Q: The target is a DUF1257 domain-containing protein from Cyanobacteriota.

Target sequence: MSHLSILPTAYTRADLLETALQHEGFDVAKSAVMAPFNGKSHLVDLLANLPDGSPSLGWGLGSDGVITMVGDLQRLARHQSLEARLQRVARRYALLAALESMDCFGSSATMIIESF

Starting minibinder: MSEELREGETEEERERRVRKGRLFNQIVEVLRQLRDLDEMAERRRGVSSAYLWSRLIRLLRKLQRLLKELRQ

A model of the two together, with the target as the first chain:
């Protein structure tokens, strides 16, 4: 029986996550409804889709300020290219967060950060 | 870089500068590890989904902690 899985993440900034997802080619909708396999519809803060028929992924802000990822875990685990893309999303998110915090280090530090 | 007191710098200013330099280096190391993890995920040679996900989460949590400390 397929179920909607909820995975904890470390993201806390939905705006940065949205930018990172868009950078990696996702179509992103905000405040959308995710219709999980065999389940009740699930309201998410971000809904991401790829044009290649990959499974949809959702993200919602939890009460503790940490974003959770929602999706079909079985399909995600079998979709290696999507998993790899999610690693790139995390890398882009990290880069954006670091750049935002670099006001005290000057242009040399910014260039170093941007190289990753 | 230099932990020595600079011209016109107080000891308190030196301590803040040294601390921020160490935090910057730790942030760069996290970014390097995320790049390496990204490359590992692309190649997917003997690497489980569970390992990739757990490693990604730990690195993002560490980054968040370092950025929070940097702002203090």
């Amino acid at each position: 029986m397929s179920h909607l899985s909820i995975l904890p993440t470390a993201y806390t900034r939905a705006d940065l996550l949205e930018t990172a997802l868009q950078h990696e080619g996702f179509d992103v909708a905000k405040s959308a409804v995710m219709a999980p396999f065999n389940g009740k519809s699930h309201l998410v803060d971000l809904l991401a889709n790829l044009p290649d028929g990959s499974p949809s992924l959702g993200w919602g802000l939890g009460s503790d300020g940490v974003i959770t990822m929602v999706g079909d875990l079985q399909r995600l685990a079998r979709h290696q290219s999507l998993e790899a893309r999610l690693q790139r999303v995390a890398r882009r998110y990290a880069l954006l967060a670091a750049l935002e915090s670099m006001d005290c280090f000057g242009s040399s530090a910014t260039m170093i950060i941007e190289s990753f | 870089m230099s932990e020595e007191l600079r011209e016109g710098e107080t000891e308190e200013e030196r301590e803040r500068r040294v601390r921020k330099g160490r935090l910057f280096n730790q942030i760069v190391e996290v970014l390097r590890q995320l790049r390496d993890l990204d490359e590992m995920a692309e190649r997917r040679r003997g690497v489980s989904s569970a390992y990739l996900w757990s490693r990604l989460i730990r690195l993002l949590r560490k980054l968040q902690r370092l950025l929070k400390e940097l702002r203090q």

A: Every structure and binding outcome here is predicted by computer rather than measured.

Q: The first variant puts isoleucine in place of the binder's Arg32, which touches target Phe116, and tyrosine in place of its Arg44, which meets target Gln80 and forms a salt bridge with Glu83. Quick sanity check: gain, loss, or wash?

A: A large predicted loss, with no reliable placement on the target. Losing the salt bridge may contribute, but either swap could be responsible.

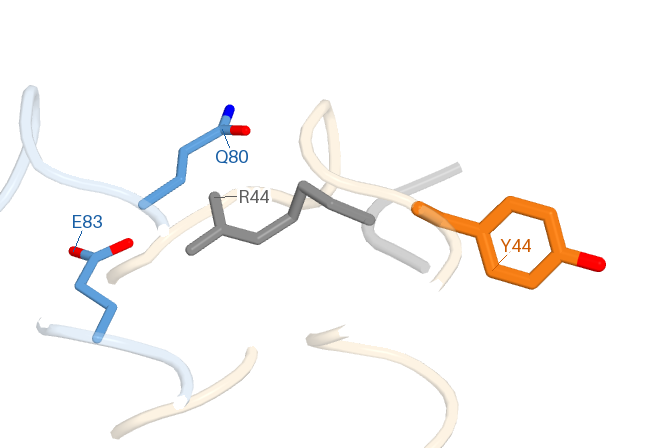
Tyrosine in place of Arg44, overlaid on the earlier pose near target Gln80 and Glu83, with the old side chain gray, the new orange and target residues blue. Only one of the repeated predictions is pictured each time, with dashes for its possible hydrogen bonds; only those that persist from model to model count as bonds in the text.

Q: Now tyrosine replaces both Arg44 and Arg71, which has no steady target contact. Claim: this variant binds better. Agree or disagree?

A: Disagree; it is predicted to bind far worse, again with an uncertain pose. The shared Tyr44 is the natural suspect, though it is not tested alone.

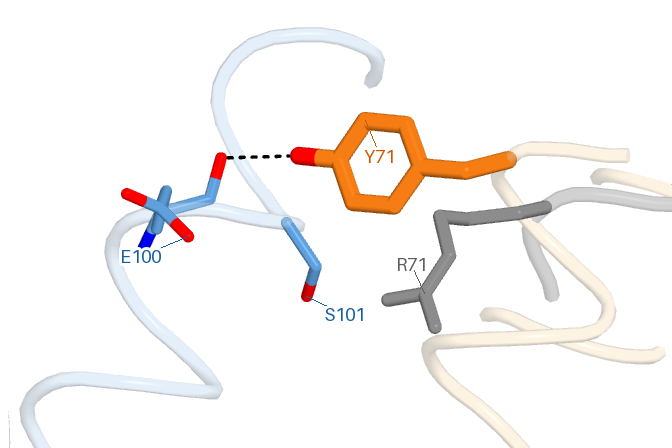
Tyrosine in place of Arg71, near target Glu100 and Ser101.

Q: Binder Ile27 grazes target Ala98 and Ile113, while binder Asp38 touches target Arg88 and pairs with Arg91. So if I put leucine in place of Ile27 and serine in place of Asp38, does binding go down?

A: No, predicted binding goes up, and both swaps enter the working design. Leu27 settles against target Ala98, and Ser38 trades the salt bridge for contact with target Gln87. Binder Trp53 and Leu63 also gain contacts. Leucine may fit the nonpolar patch better, but neither swap earns the credit alone.

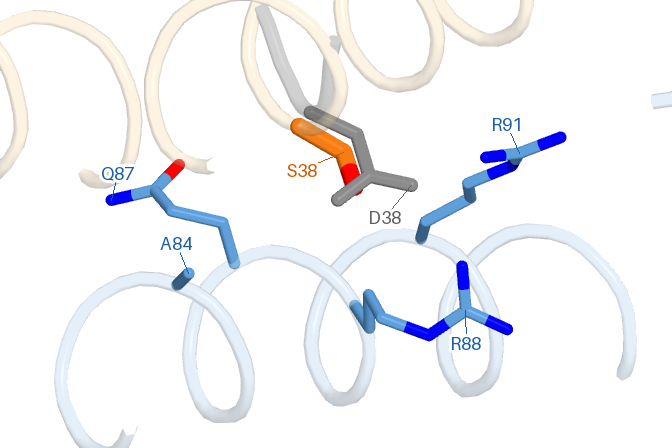
Serine in place of Asp38, near target Gln87, Arg88 and Arg91.

Q: Binder Glu69 makes no lasting target contact, so I'm tempted to skip glutamine in its place. Would that mean missing a better binder?

A: Yes, keep it; modelled binding improves, and Gln69 joins the working design. It has no steady partner either, so contacts don't explain the gain.

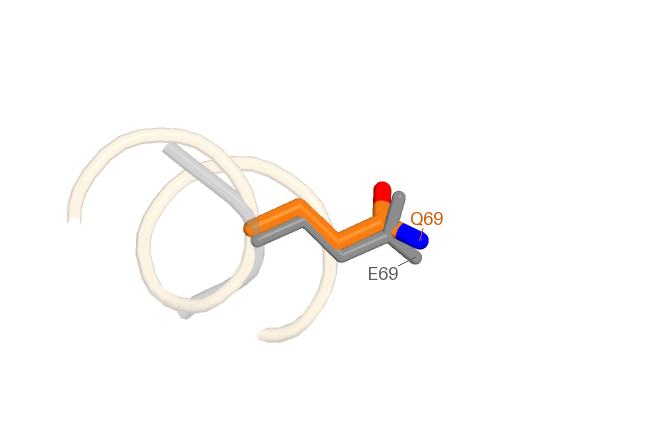
Glutamine in place of Glu69, with no target residue close enough to draw.

Q: Binder Leu63 rests against target Tyr93 and Ala94. Is binding better with phenylalanine in its place?

A: No, it is predicted to be far worse, with no dependable pose. A rigid ring probably fits poorly against this target helix.

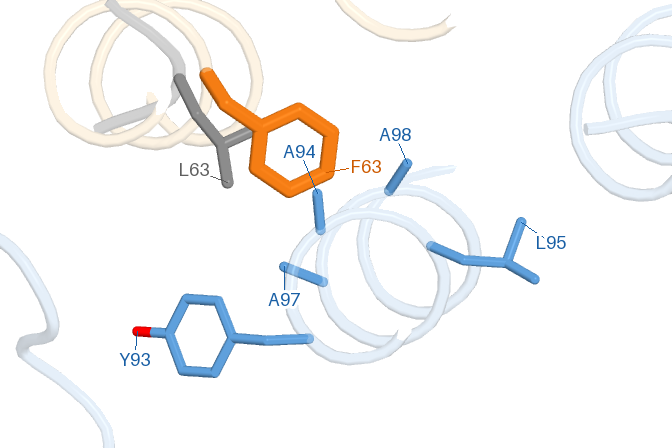
Phenylalanine in place of Leu63, overlaid on the earlier pose near target Tyr93 and Ala94.

Q: Binder Phe24 touches target Phe105, Ala109, Ile112 and Ile113; binder Leu31 touches target Ala94, Ile113 and Phe116. Glycine in place of Phe24 with arginine in place of Leu31: gain, loss, or wash?

A: A heavy computed loss, leaving the pose unresolved. Glycine removes a large nonpolar side chain and can loosen a helix, while arginine brings charge into a greasy patch. Either could do the damage.

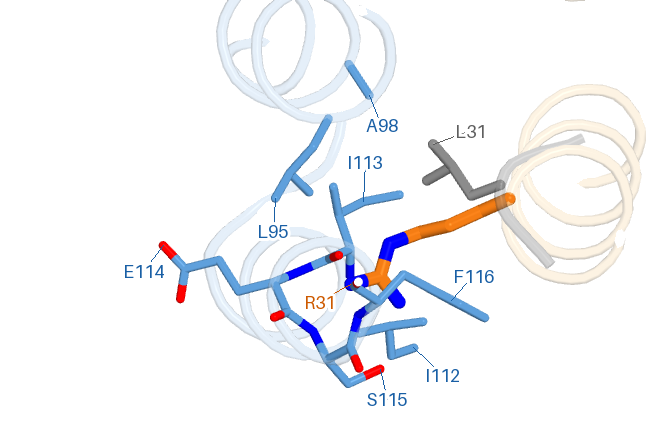
Arginine in place of Leu31, overlaid on the earlier pose near target Leu95, Ile113 and Phe116.

Q: Binder Leu52 has a backbone hydrogen bond to target Gln87, and binder Leu60 meets target Ala10, Tyr11 and Tyr93. Claim: tyrosine in place of Leu52 with valine in place of Leu60 beats the working design. Agree?

A: Disagree; expected binding falls sharply, and no clear pose emerges. Valine may be too short and suits helices less well, though tyrosine's bulk could also matter.

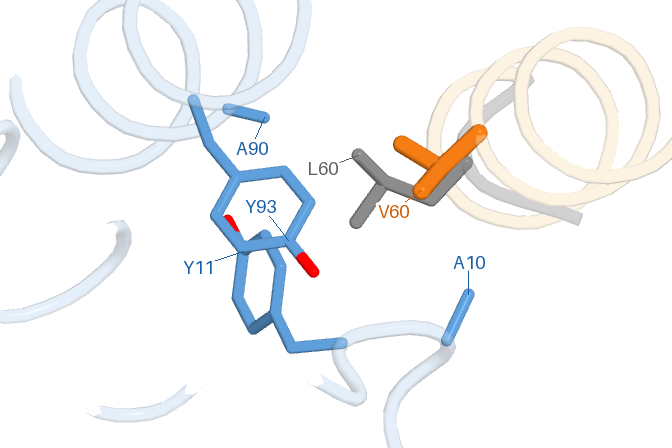
Valine in place of Leu60, near target Ala10, Tyr11 and Tyr93.

Q: Binder Leu27 touches target Ala98 and Ile113, beside the patch that binder Phe24 covers. If I put isoleucine in place of Phe24 and phenylalanine in place of Leu27, does binding go down?

A: Yes, it drops steeply in the prediction, and the binder's placement is unreliable. Both positions stay hydrophobic, which suggests that shape matters too.

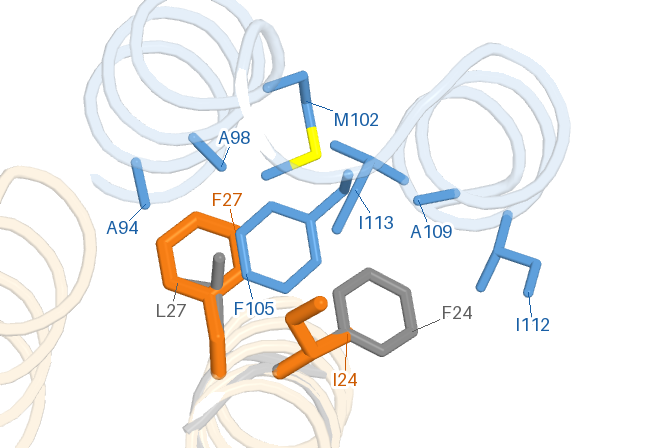
Isoleucine in place of Phe24 and phenylalanine in place of Leu27, overlaid on the earlier pose near target Ala98, Phe105 and Ile113.

Q: Binder Ala41 sits against target Ala84 and Gln87, and binder Leu70 against target Phe105. Would skipping a variant with isoleucine in place of both mean missing a better binder?

A: No, drop it; predicted binding declines greatly, without a trustworthy pose. Isoleucine may crowd the space alanine occupies, or its branching may disturb the packing at 70.

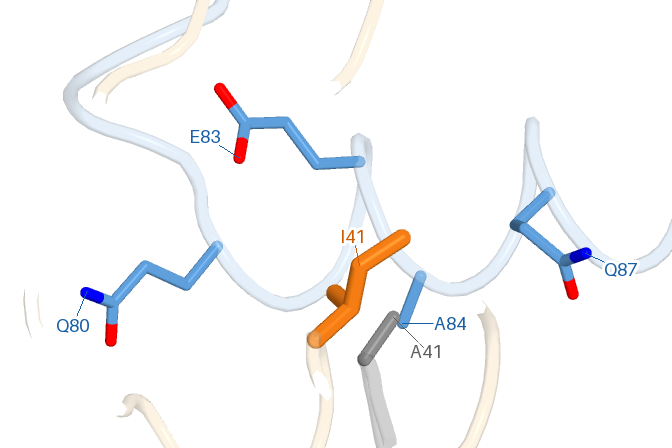
Isoleucine in place of Ala41, near target Ala84 and Gln87.

Q: Binder Glu42 forms a salt bridge with target Arg88, and binder Arg44 touches target Gln80. Is binding better with glycine in place of Glu42 and asparagine in place of Arg44?

A: No, it is modelled as far worse. Asn44 hydrogen-bonds to target Gln80, but Gly42 only brushes target Ala84. The lost salt bridge and a floppier helix may outweigh the new bond.

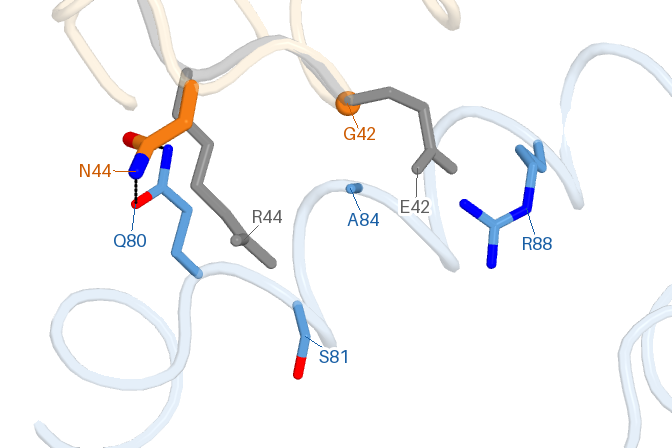
Asparagine in place of Arg44 and glycine in place of Glu42, near target Gln80, Ala84 and Arg88.

Q: Quick check on alanine in place of Leu27, the binder's contact with target Ala98 and Ile113: gain, loss, or wash?

A: A large predicted loss, with no settled pose. This swap stands alone, so the side chain at 27 matters. Alanine is probably too short to fill the gap between the helices.

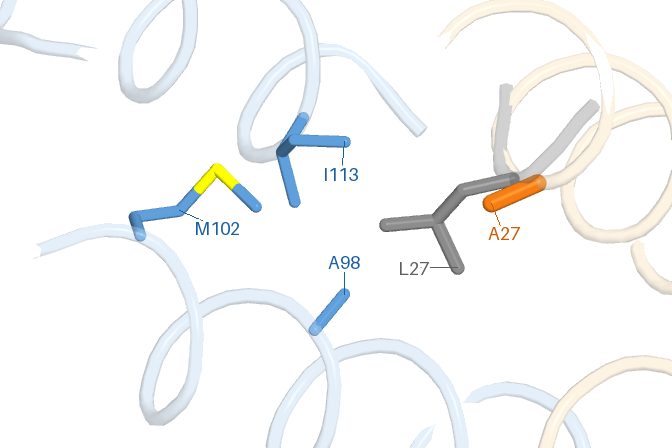
Alanine in place of Leu27, overlaid on the earlier pose near target Ala98, Met102 and Ile113.

Q: Take leucine in place of Ala41, which faces target Ala84 and Gln87, and valine in place of Leu60, which meets target Ala10, Tyr11 and Tyr93. Claim: this binds better. Agree or disagree?

A: Disagree; computed binding is far weaker and the pose uncertain. Enlarging 41 and shortening 60 have each now appeared in two poor variants, which casts doubt on both without isolating either.

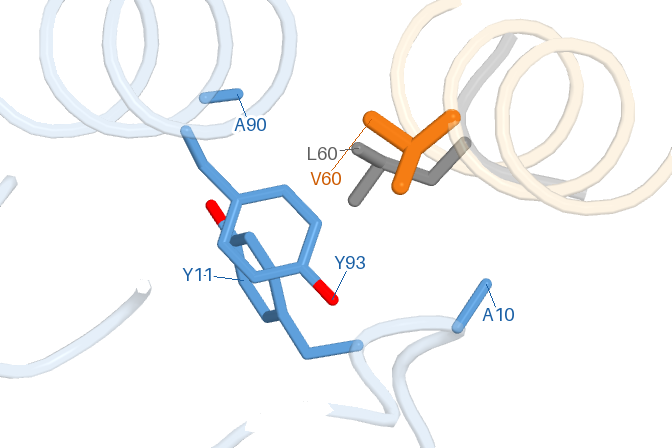
Valine in place of Leu60, overlaid on the earlier pose near target Ala10, Tyr11 and Tyr93.

Q: Binder Gln33 has no steady target partner, and binder Leu56 lies against target Gln87 and Ala90. If I put glutamate in place of Gln33 and glutamine in place of Leu56, does binding go down?

A: No, it is predicted to rise, and the working design takes both. Gln56 keeps the same partners, although the binder loses contact with target Thr9 and Tyr93. An amide may suit the polar target Gln87, but Glu33 could also help indirectly.

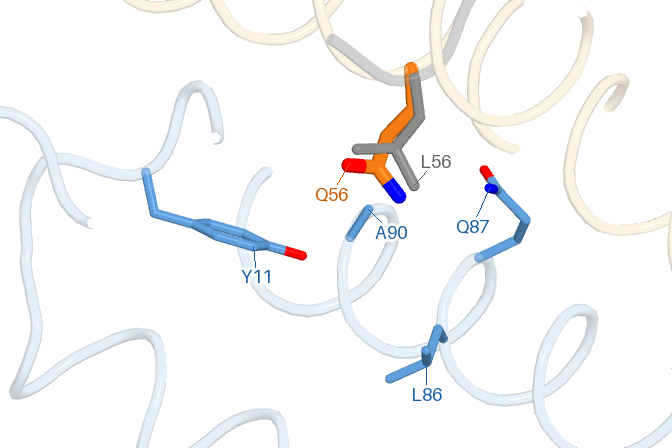
Glutamine in place of Leu56, near target Gln87 and Ala90.

Q: Binder Leu63 now touches only target Ala94. I'm tempted to leave out the variant with tyrosine in its place. Would I miss a better binder?

A: No, drop it; expected binding declines. Tyr63 hydrogen-bonds to the backbone of target Ala94, but binder Lys20, Phe24 and Leu27 each lose a contact. As with phenylalanine, the ring seems too bulky, though the hydrogen bond may soften the cost.

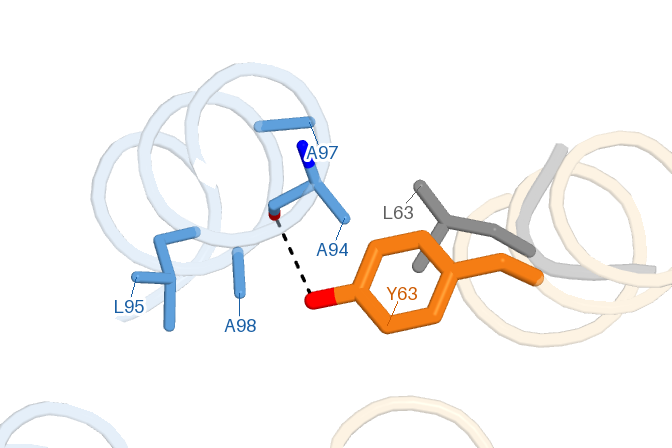
Tyrosine in place of Leu63, near target Ala94, Ala97 and Ala98.

Q: Binder Ser38 touches target Gln87, while binder Glu42 meets target Ala84 and pairs with Arg88. Is binding better with aspartate in place of both?

A: No, it is predicted to be about the same, so the working design stays. Asp38 regains the salt bridge with target Arg91, while the shorter Asp42 hardly reaches target Arg88. One bridge may offset the other.

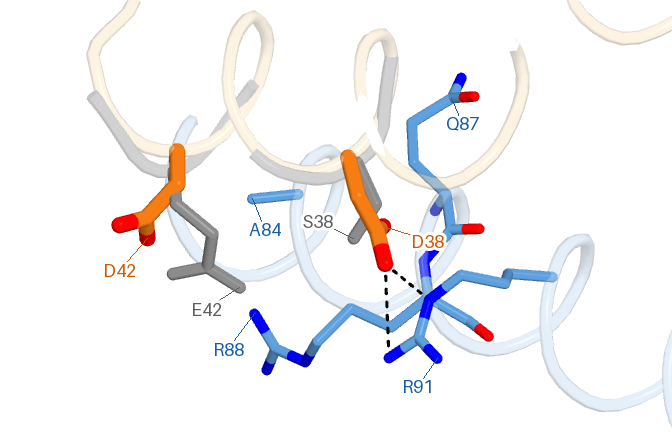
Aspartate in place of Ser38 and Glu42, near target Arg88 and Arg91.

Q: Binder Ser49 hydrogen-bonds to target Glu83, and binder Gln56 touches target Gln87 and Ala90. Asparagine in place of Ser49 with leucine in place of Gln56: gain, loss, or wash?

A: A large modelled loss, with no credible pose. Earlier designs dock with Leu56, so suspicion falls on Asn49, which may not reproduce serine's short hydrogen bond.

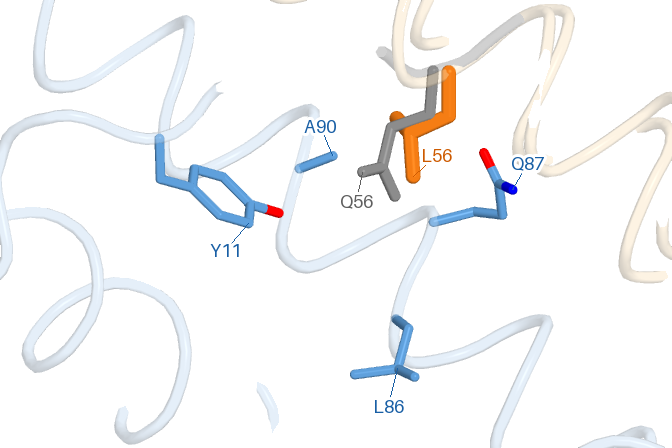
Leucine in place of Gln56, near target Gln87 and Ala90.

Q: Consider tyrosine in place of Leu27, which touches target Ala98 and Ile113, and proline in place of Leu67, which touches target Ala97. Claim: this beats the working design. Agree?

A: Disagree; it is predicted to bind worse. Tyr27 reaches target Ala98, Ser101 and Met102, but Pro67 holds no contact, and binder Leu70 loses target Phe105. Proline probably distorts the second helix, though tyrosine may share the blame.

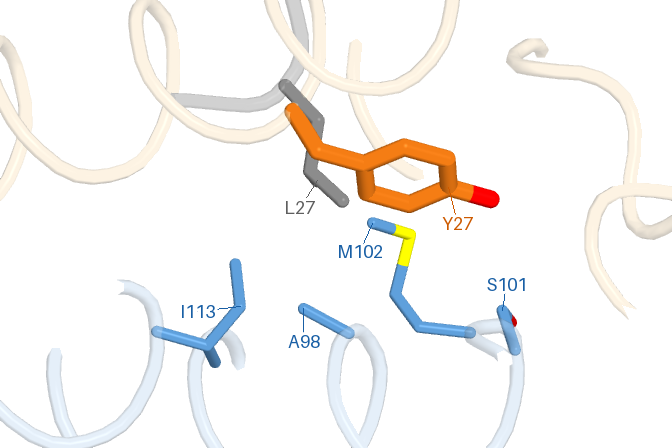
Tyrosine in place of Leu27, near target Ala98, Ser101 and Met102.

Q: Binder Arg35 lies along target Arg91 and Phe116, and binder Ser38 against target Gln87. So if I put tryptophan in place of both, does binding go down?

A: Yes, computed binding drops. Trp35 keeps only target Arg91, and Trp38 touches target Gln87 and Arg88. Binder Leu27, Arg32 and Ala41 each lose a contact, suggesting that the big rings disturb how the first helix sits.

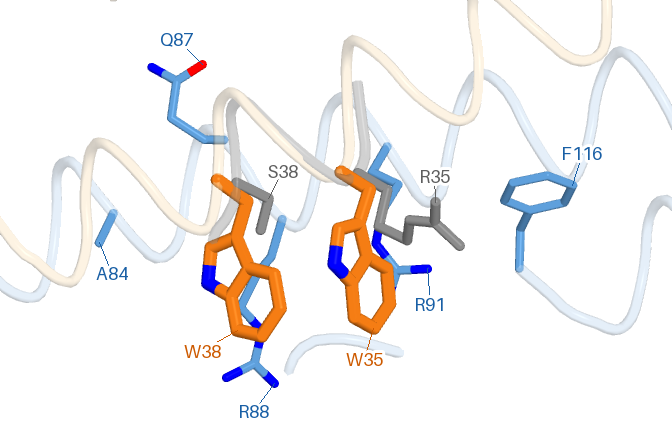
Tryptophan in place of Arg35 and Ser38, near target Gln87, Arg88, Arg91 and Phe116.

Q: Take arginine in place of Lys20, which touches target Phe105, and glutamate in place of Ser38, beside target Gln87. Would dropping this variant mean missing a better binder?

A: No, predicted binding is about the same, and neither swap is kept. Arg20 still meets target Phe105, while Glu38 touches target Arg88 and pairs with Arg91. That bridge again brings no clear gain, perhaps because water competes for the charges.

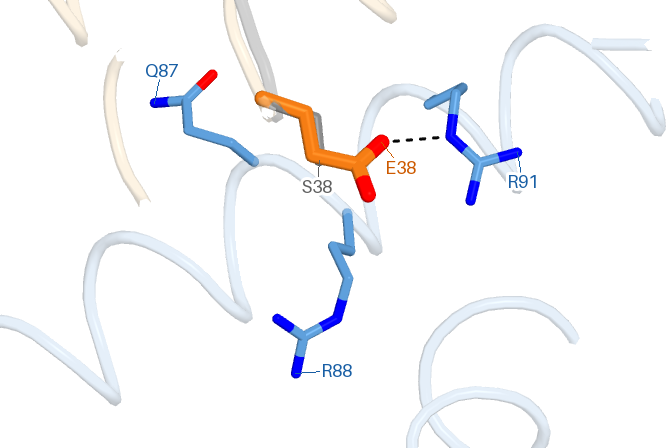
Glutamate in place of Ser38, near target Gln87, Arg88 and Arg91.

Q: Which design comes out best overall?

A: The one carrying Leu27, Glu33, Ser38, Gln56 and Gln69. It is predicted to bind far better than the start, with a confidently modelled interface.

Final sequence: MSEELREGETEEERERRVRKGRLFNQLVEVLRELRDLSEMAERRRGVSSAYLWSRQIRLLRKLQRLLKQLRQ

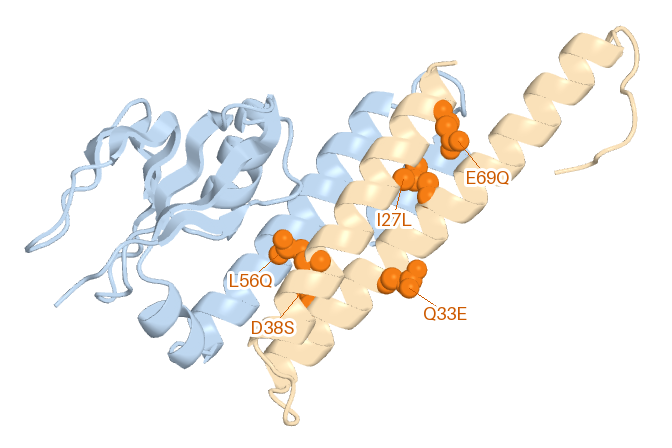
The final complex, with the target pale blue, the binder pale orange and side chains that differ from the start as orange spheres.

Q: What does this target want from a binder?

A: The predictions favor a closely fitted hydrophobic face on the binder's first helix: Phe24, Leu27 and Leu31 against the target surface formed by Ala94, Ala98, Phe105, Ile113 and Phe116. On the second helix, they favor leucine at 60, 63 and 67, facing target Tyr11, Ala94 and Ala97. Single swaps support Leu27 and Leu63; the rest is inferred from pairs. Binder Trp53 covers target Leu7 and Met69 but is never varied.

At the polar end, they favor a small Ala41, Glu42 reaching target Arg88, Arg44 beside target Gln80, Ser49 bonding to target Glu83, and Gln56 against target Gln87. Binder position 38 appears to accept serine or an acid.

They weigh against alanine at 27 and aromatic rings at 63 and, less certainly, against charge at 31, bulk at 41, tryptophans at 35 and 38, valine at 60, and glycine or proline in the contacting helices.